The target was a DNA-binding MarR family transcriptional regulator from Sphingomonadaceae, possibly a single domain of it: MDVQAYEAPLTKWKATVLDYVRSGVPDLTNRQMALLMLIHMDEGPHTIRGVAKLLKVTKPVITRALNRLTDLRLARRAPNPADKRDVFAVATPEGAEFLQKLQRLSLGHA

The starting binder was a nanobody, numbered here sequentially along its chain rather than by an antibody scheme: EVQLVESGGGVVQPGGSLRLSCVASRIFSRNNVMAWYRQTPGNQRDWLATIFGRSSTSYADSVKGRFTVSRDNAKNTVYLQMNSLRPEDTALYYCRDEGSGYWGQGTLVTVSS

Co-folded model of the target and the binder:
């Protein structure tokens, strides 16, 4: 029986993942990558509460993901004056460069 | 690497208006977050307003309804329109690129009769 091979979108995704690993950039979890992309690609404001609701996870999950991203300088915290117990997660130049590299890896698999 | 230059400060009477400008050396992305702060002697810098990307904004209660933040990405410029100025608005006004943490040098606003 001819089992259909994986289709082009997944094949391109695999190639991108392999190139990501080869590139030596920091290895991010799916949650960390989702947070990074939301912060840099969607217009804010982005808060821990708002992202937790959007991704249907708890606030501590987003806090830990944001901690990792800030340690890597891929995101920053900014004050949230409407709710002092929450913070804005904001884009950084280093995070933008990381995503531009990822985009270049993806485009290399046309 | 980002340089920020504020301008437009000056002396104005109570009830007057000023428009501050902050010119950035470049804007890194459409989601670059810019903010305005002010500082009086002996105090920490107080947050006033933030613009997220093109149009989403947030304001401190002390300036809401009187101050408006906006941007012109073609000119790499963020503005603070200040209306109905009061003597307590006298301060050194700074812009900040929240993604990089860089500050401008500040521009002085004095509200005095």
């Amino acid at each position: 029986m001819d089992v259909q091979a994986y289709e082009a979108p997944l094949t391109k995704w695999k190639a991108t993942v392999l190139d990501y690993v080869r590139s030596g950039v920091p290895d991010l979890t799916n949650r960390q990558m989702a947070l990074l992309m939301l912060i840099h690609m969607d217009e804010g404001p982005h808060t821990i509460r708002g992202v937790a609701k959007l991704l249907k996870v708890t606030k501590p999950v987003i806090t830990r993901a944001l901690n990792r991203l800030t340690d890597l300088r891929l995101a920053r915290r900014a004050p949230n004056p409407a709710d002092k117990r929450d913070v804005f997660a904001v884009a950084t130049p280093e995070g933008a460069e990381f995503l531009q590299k990822l985009q270049r890896l993806s485009l290399g698999h046309a | 690497e980002v340089q920020l230059v504020e301008s437009g400060g000056g002396v104005v009477q109570p009830g007057g208006s000023l428009r501050l400008s902050c010119v950035a050396s470049r804007i890194f992305s459409r989601n670059n977050v810019m903010a305005w702060y002010r500082q009086t002697p002996g105090n920490q810098r107080d947050w006033l307003a933030t613009i997220f990307g093109r149009s989403s904004t947030s304001y401190a209660d002390s300036v809401k309804g009187r101050f408006t933040v906006s941007r012109d990405n073609a000119k790499n410029t963020v503005y603070l329109q200040m209306n109905s100025l009061r003597p307590e608005d006298t301060a050194l006004y700074y812009c900040r690129d929240e993604g990089s943490g860089y500050w401008g040098q500040g521009t002085l606003v004095t509200v005095s009769s």

The site spanned a target loop at D42 to P45, helical residues including H40, M41 and P93, and strands bearing R76, A78, F88 and V90. The binder's CDR1 reached target H40 and P93, its CDR2 lay along the loop, and its CDR3 met the strands. No binding was measured; all structures and outcomes here were computed.

The first design combined F52Y and S55P. Binder F52 had rested on target G44, P45 and F88, while S55 hydrogen-bonded to target E43 through backbone and side chain. Association was predicted to be strongly disfavored relative to the starting binder, which remained the working design. No reliable pose emerged. Proline lacks a backbone NH to donate, and tyrosine's hydroxyl may have crowded the contact, but either edit could have been responsible.

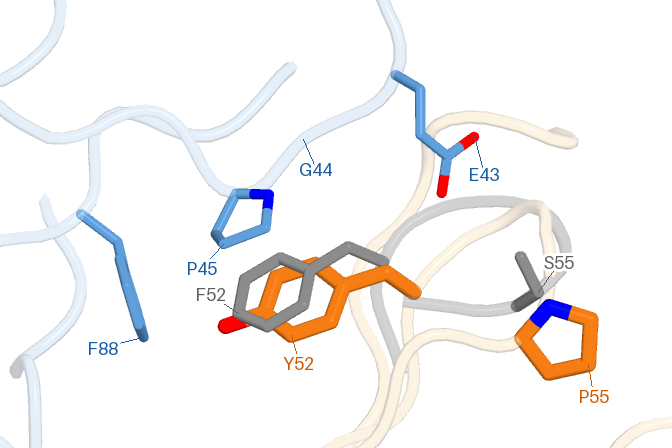
F52Y and S55P near target E43, G44, P45 and F88, with old side chains gray, new ones orange and target residues blue. In every panel, a dashed line is a polar contact in that particular model; some don't hold up in repeat predictions, and the text doesn't count them.

Next came R30L and G53Q, at binder positions that only grazed target M41 and E43, respectively. Judged against the working design, the pair conferred diminished predicted binding and was dropped. L30 made no lasting contact and Q53 still only brushed E43. Binder R54 settled against E43, but S55 lost its backbone bond there, suggesting a shift in CDR2.

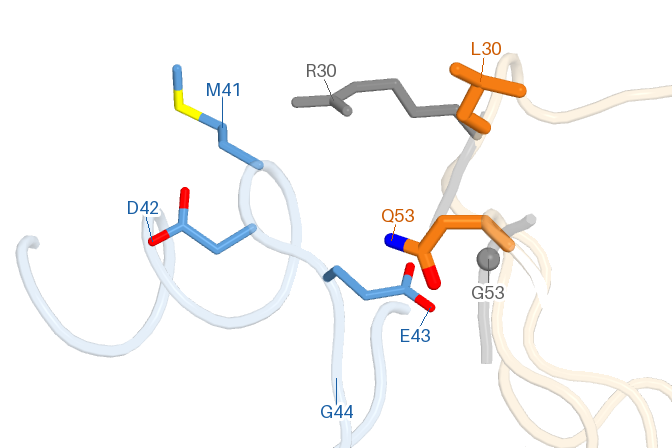
G53Q and R30L beside target M41, D42, E43 and G44.

F52V and S100N replaced the binder's ring on target G44, P45 and F88 and its serine against target P93. Predicted affinity fell sharply, and the working design stood. The complex could not be placed with confidence. Valine probably covered too little of that patch, although N100 may have contributed.

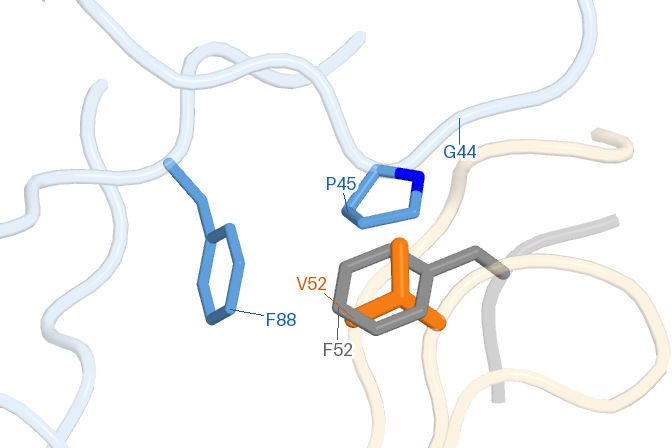
F52V against target G44, P45 and F88.

R30W altered the binder residue skimming target M41, and G99Q a glycine lying lightly against target R76 and V90 to P93. Modelled association was heavily disfavored, so neither was kept. There was no dependable pose. A glycine near so many residues may leave no room for a side chain, though the bulky tryptophan was also a suspect.

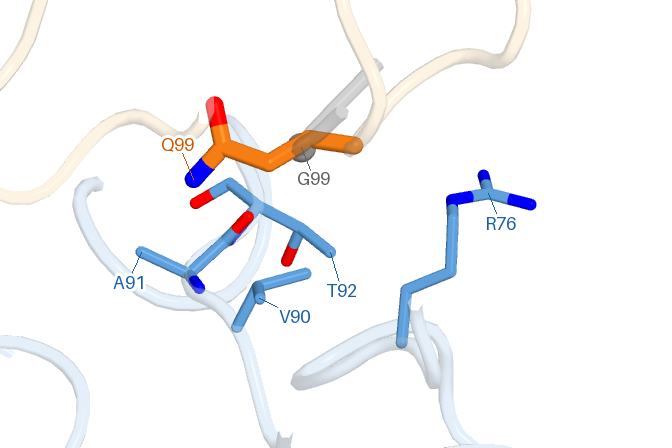
G99Q among target R76, V90, A91 and T92.

The following design carried V33G and S56A. Binder V33 had leaned on target V90, and S56 had hydrogen-bonded to target E43 and the backbone of G44. The edits conferred much weaker predicted binding and were discarded. No convincing pose was found, plausibly because a nonpolar contact and a bonding hydroxyl disappeared together.

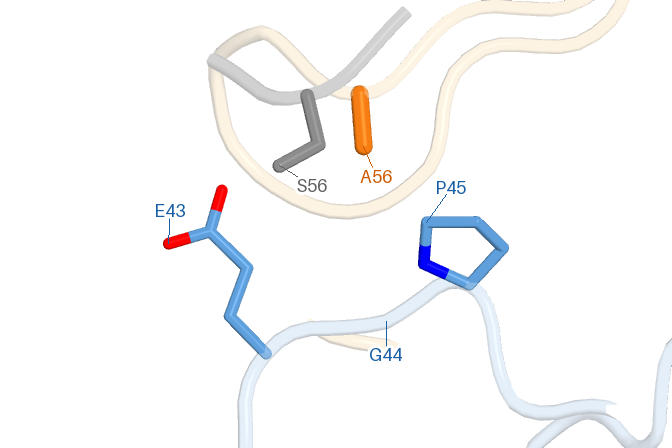
S56A beside target E43, G44 and P45.

V33T revisited the binder's contact with target V90, alongside S58Q, where serine had no consistent partner. Predicted affinity increased, and this became the working design. T33, similar in shape to valine, still rested on V90, while Q58 hydrogen-bonded to target N80. Binder F28 gained contact with target A96, and S56 gave up a bond to target E43. Glutamine's longer reach is a likely explanation, but the edits were not tested apart.

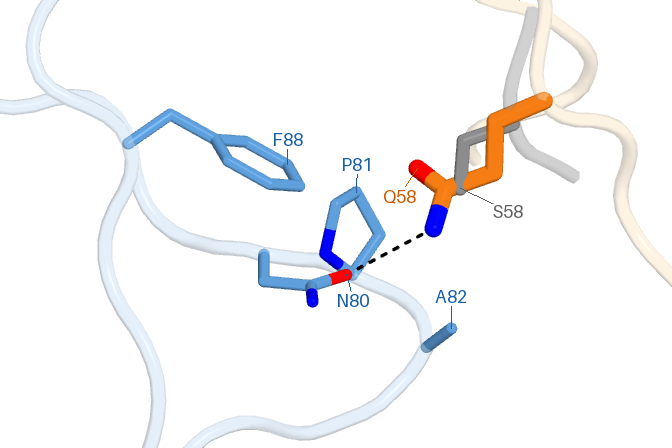
S58Q near target N80, P81, A82 and F88.

F52Q and S56T came next. Besides its ring contacts, binder F52 now shared a backbone hydrogen bond with target G44, and S56 bonded to target E43 and G44. Association was computed to be far less favorable than for the working design, which was retained. T56 bonded to both residues, but Q52 touched only target P45 and F88, and CDR1 lost contacts with target H40, D42 and A96. A flexible amide was probably a poor substitute for the ring.

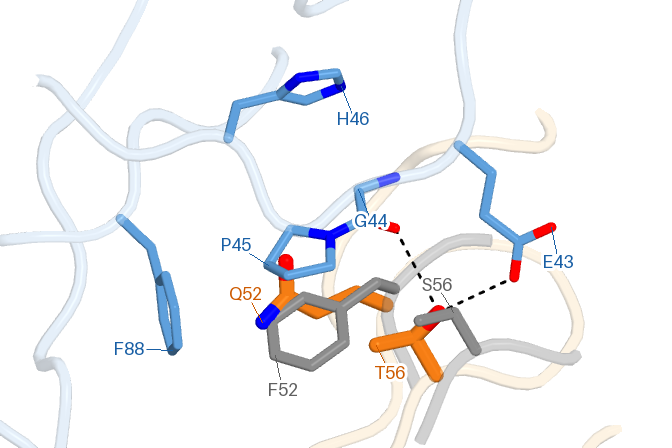
F52Q and S56T with target E43, G44, P45, H46 and F88.

F28I changed the binder ring lying across target A91, T92, P93 and A96, and G99F the glycine close to the target strands. Together they conferred greatly diminished predicted binding and were set aside. No credible pose remained. Crowding at position 99 was again plausible, with the smaller residue at 28 a possible contributor.

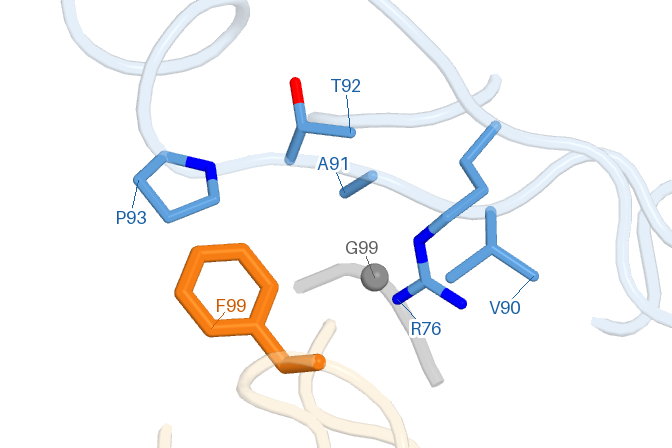
G99F among target R76, V90, A91, T92 and P93.

F28M altered that same ring, while S55G trimmed a binder residue whose backbone bonded to target E43. Expected affinity decreased steeply, leaving the working design unchanged. G55 kept its bond and binder R54 gained contacts with target M41 and E43, but M28 found no stable partner, and binder S29 and N31 lost contacts along target H40 to D42. CDR1 appeared to have lost its anchor.

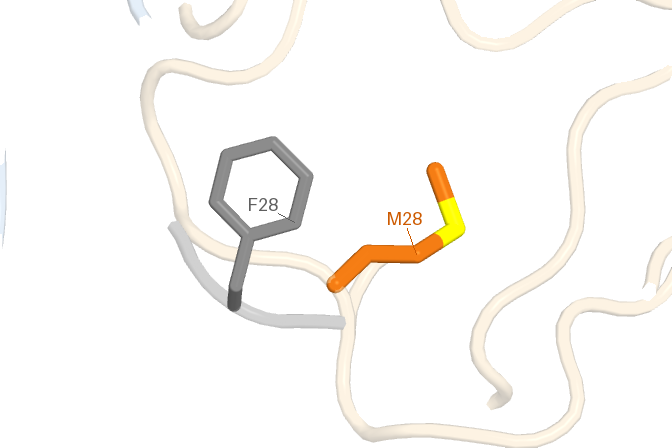
F28M, with the old binder laid onto the new pose and no target residue near enough to draw.

Another design paired F28V with S100L, at binder positions that both touched target P93. Predicted association was on par with the working design, so the edits were not adopted. V28 retained only P93, which L100 also contacted. Binder E98 gained packing on target A78 and V90, while S29 lost its bond to target H40. Gains in CDR3 may have offset losses in CDR1.

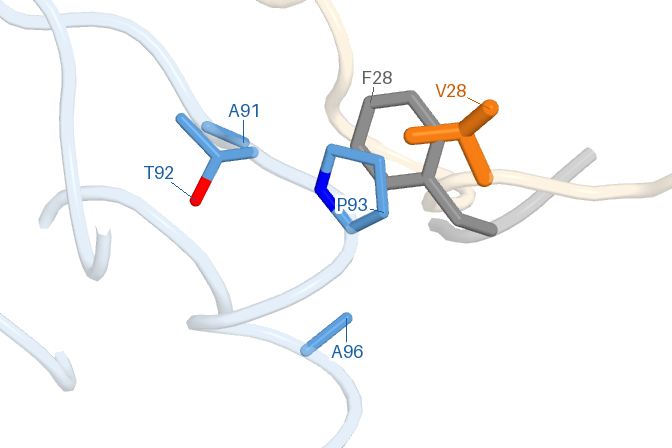
F28V near target A91, T92, P93 and A96.

F28N and F52V removed the binder's rings from the target patches around P93 and P45. They conferred far poorer computed binding and were not carried forward. The pose was uncertain, as might be expected when two broad nonpolar contacts shrink at once.

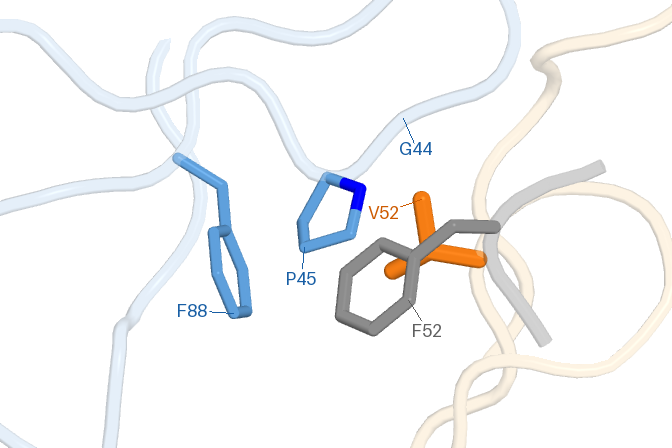
F52V beside target G44, P45 and F88.

N31D was then tried with G53K. Binder N31 had bonded to the backbone of target H40 and M41 and rested on D42, while G53 grazed target E43. Predicted affinity dropped substantially, and the working design stayed. No trustworthy pose resulted. Aspartate cannot donate side-chain hydrogen bonds as asparagine does, and may have been repelled by the acidic loop. Any attraction between lysine and E43 was evidently insufficient.

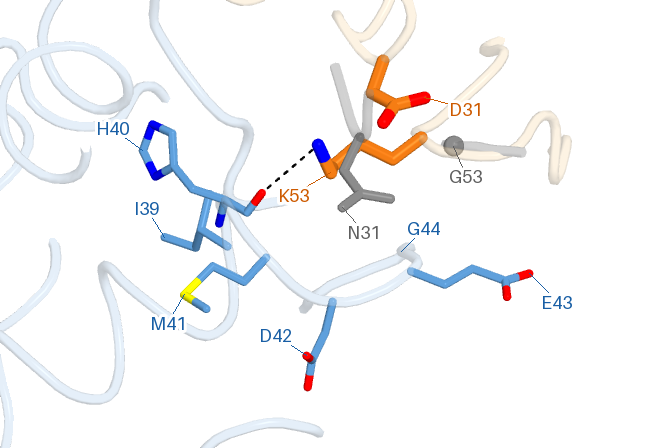
N31D and G53K along target I39 to G44.

S29R and S56L replaced binder serines that bonded to target H40 and to target E43 and G44, respectively. Association was predicted to be strongly disfavored, and both were rejected. R29 moved onto target P93 and A96, apparently displacing binder F28, which lost target A91 to P93. L56 lay against target E43 and P45 without hydrogen bonds, probably a poor trade on a polar loop.

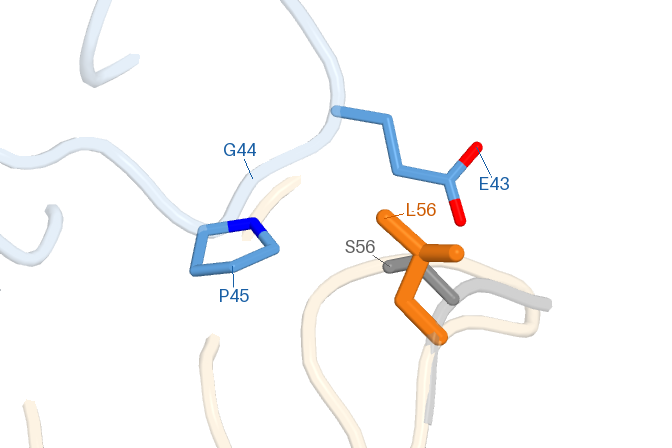
S56L beside target E43, G44 and P45.

S56N changed that same binder serine, together with G101E, where glycine had scarcely reached target R76. Judged against the working design, the pair conferred improved predicted binding and was carried forward. N56 preserved the bonds to target E43 and G44, and E101 packed against R76. Adding an acid beside this basic residue may have helped, although neither edit was isolated.

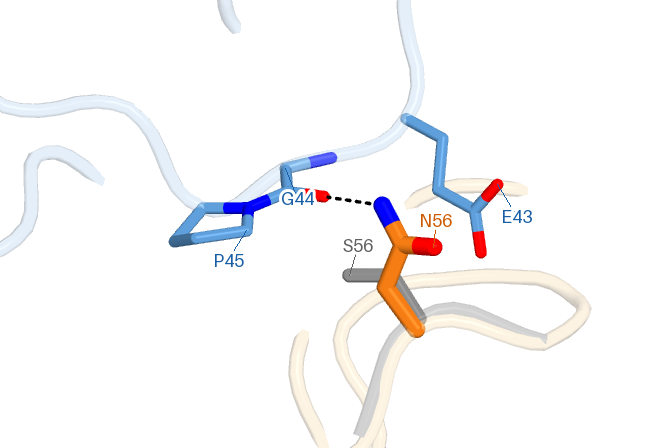
S56N with target E43, G44 and P45.

S55G and G99L altered a binder serine bonded to target E43 and the glycine skirting target R76 and V90 to P93. Modelled affinity decreased greatly, so the working design was kept. A reliable pose was again absent, as with glutamine and phenylalanine at 99. G55 had allowed a pose earlier, which cast more suspicion on leucine.

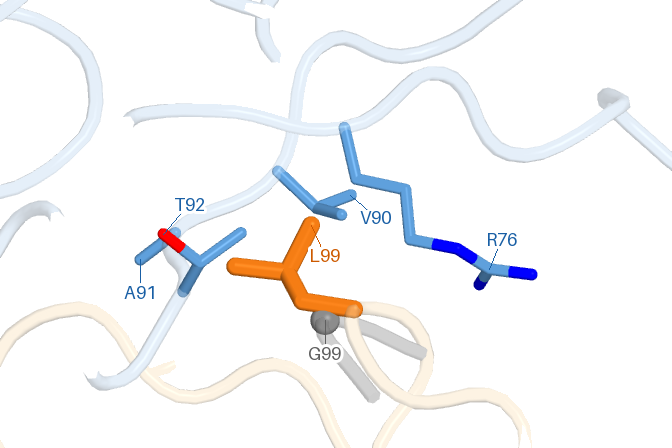
G99L near target R76, V90, A91 and T92, with the variant laid onto the earlier design's pose.

N31H and G53L followed. Binder N31 now bonded to the backbone of target H40, M41 and E43, with G53 just brushing E43. Predicted association was disfavored relative to the working design, and the edits were dropped. L53 packed on E43 and binder R54 formed a salt bridge with it, but H31 had no persistent contact, and binder F28 and S29 lost contacts too. The new interactions seemingly could not repay the loosening of CDR1.

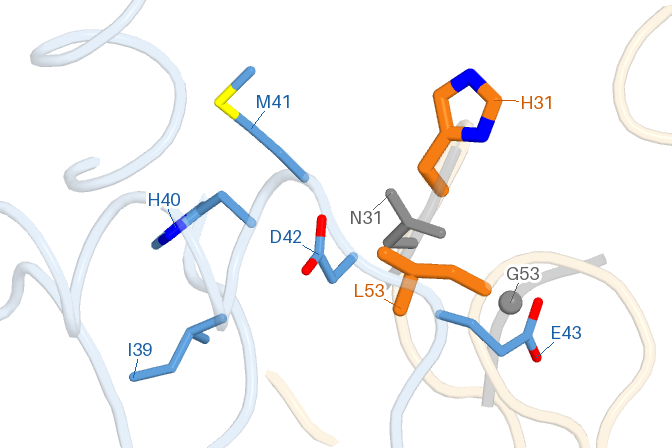
N31H and G53L along target I39 to E43.

S55M was combined with S100L. Binder S55 had bonded to target E43 through backbone and side chain, while S100 by now lacked a regular partner. The pair conferred improved predicted binding and became the working design. M55 kept the backbone bond, suggesting that the hydroxyl was dispensable. L100 packed on target P93 and bonded through its backbone to target R76. As in the earlier leucine design, binder E98 gained target A78 and V90 while S29 lost target H40. Leucine may have seated CDR3 better, though methionine's share was unresolved.

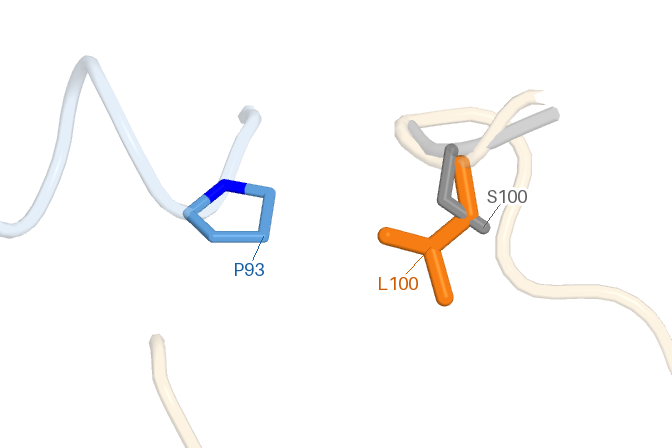
S100L against target P93.

This was the best design overall, carrying V33T, S55M, S56N, S58Q, S100L and G101E, with a confidently modelled interface and far better predicted binding than the start: EVQLVESGGGVVQPGGSLRLSCVASRIFSRNNTMAWYRQTPGNQRDWLATIFGRMNTQYADSVKGRFTVSRDNAKNTVYLQMNSLRPEDTALYYCRDEGLEYWGQGTLVTVSS

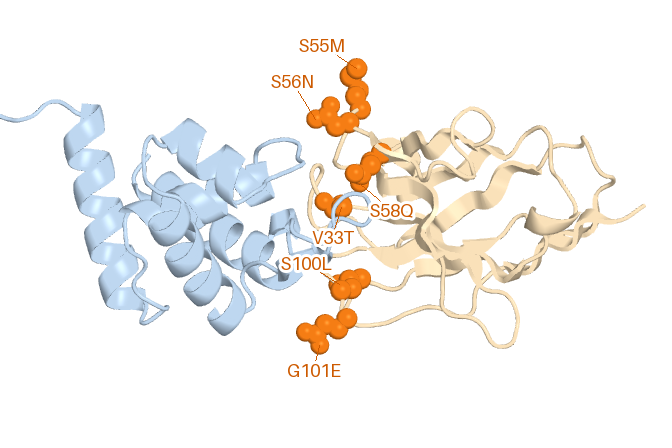
The whole final complex, with the target pale blue, the binder pale orange and side chains that differ from the start as orange spheres.

Because edits came in pairs, the preferences at single positions remained inferences. Along the target's H40 to P45 stretch, the predictions favored hydrogen bonding: asparagine at binder 31, asparagine or serine at 56, and an available backbone at 54 and 55. For nonpolar contact, they favored phenylalanine at binder 52 over target P45 and F88, phenylalanine at 28 and leucine at 100 around target P93, and a small branched residue at 33 on target V90. Binder W47 also remained against target P81, and E98 against the strands, though neither was varied. At the edges, the predictions favored glutamine at binder 58 reaching target N80, and glutamate at 101, which in the final model lay against target R76 and formed a salt bridge with R73.

They disfavored designs that added side chains at binder G53 or G99, replaced R30, N31 or F52, or placed arginine at 29, proline or glycine at 55, or alanine, threonine or leucine at 56. Losing F28 was tolerated only in the design pairing V28 with L100.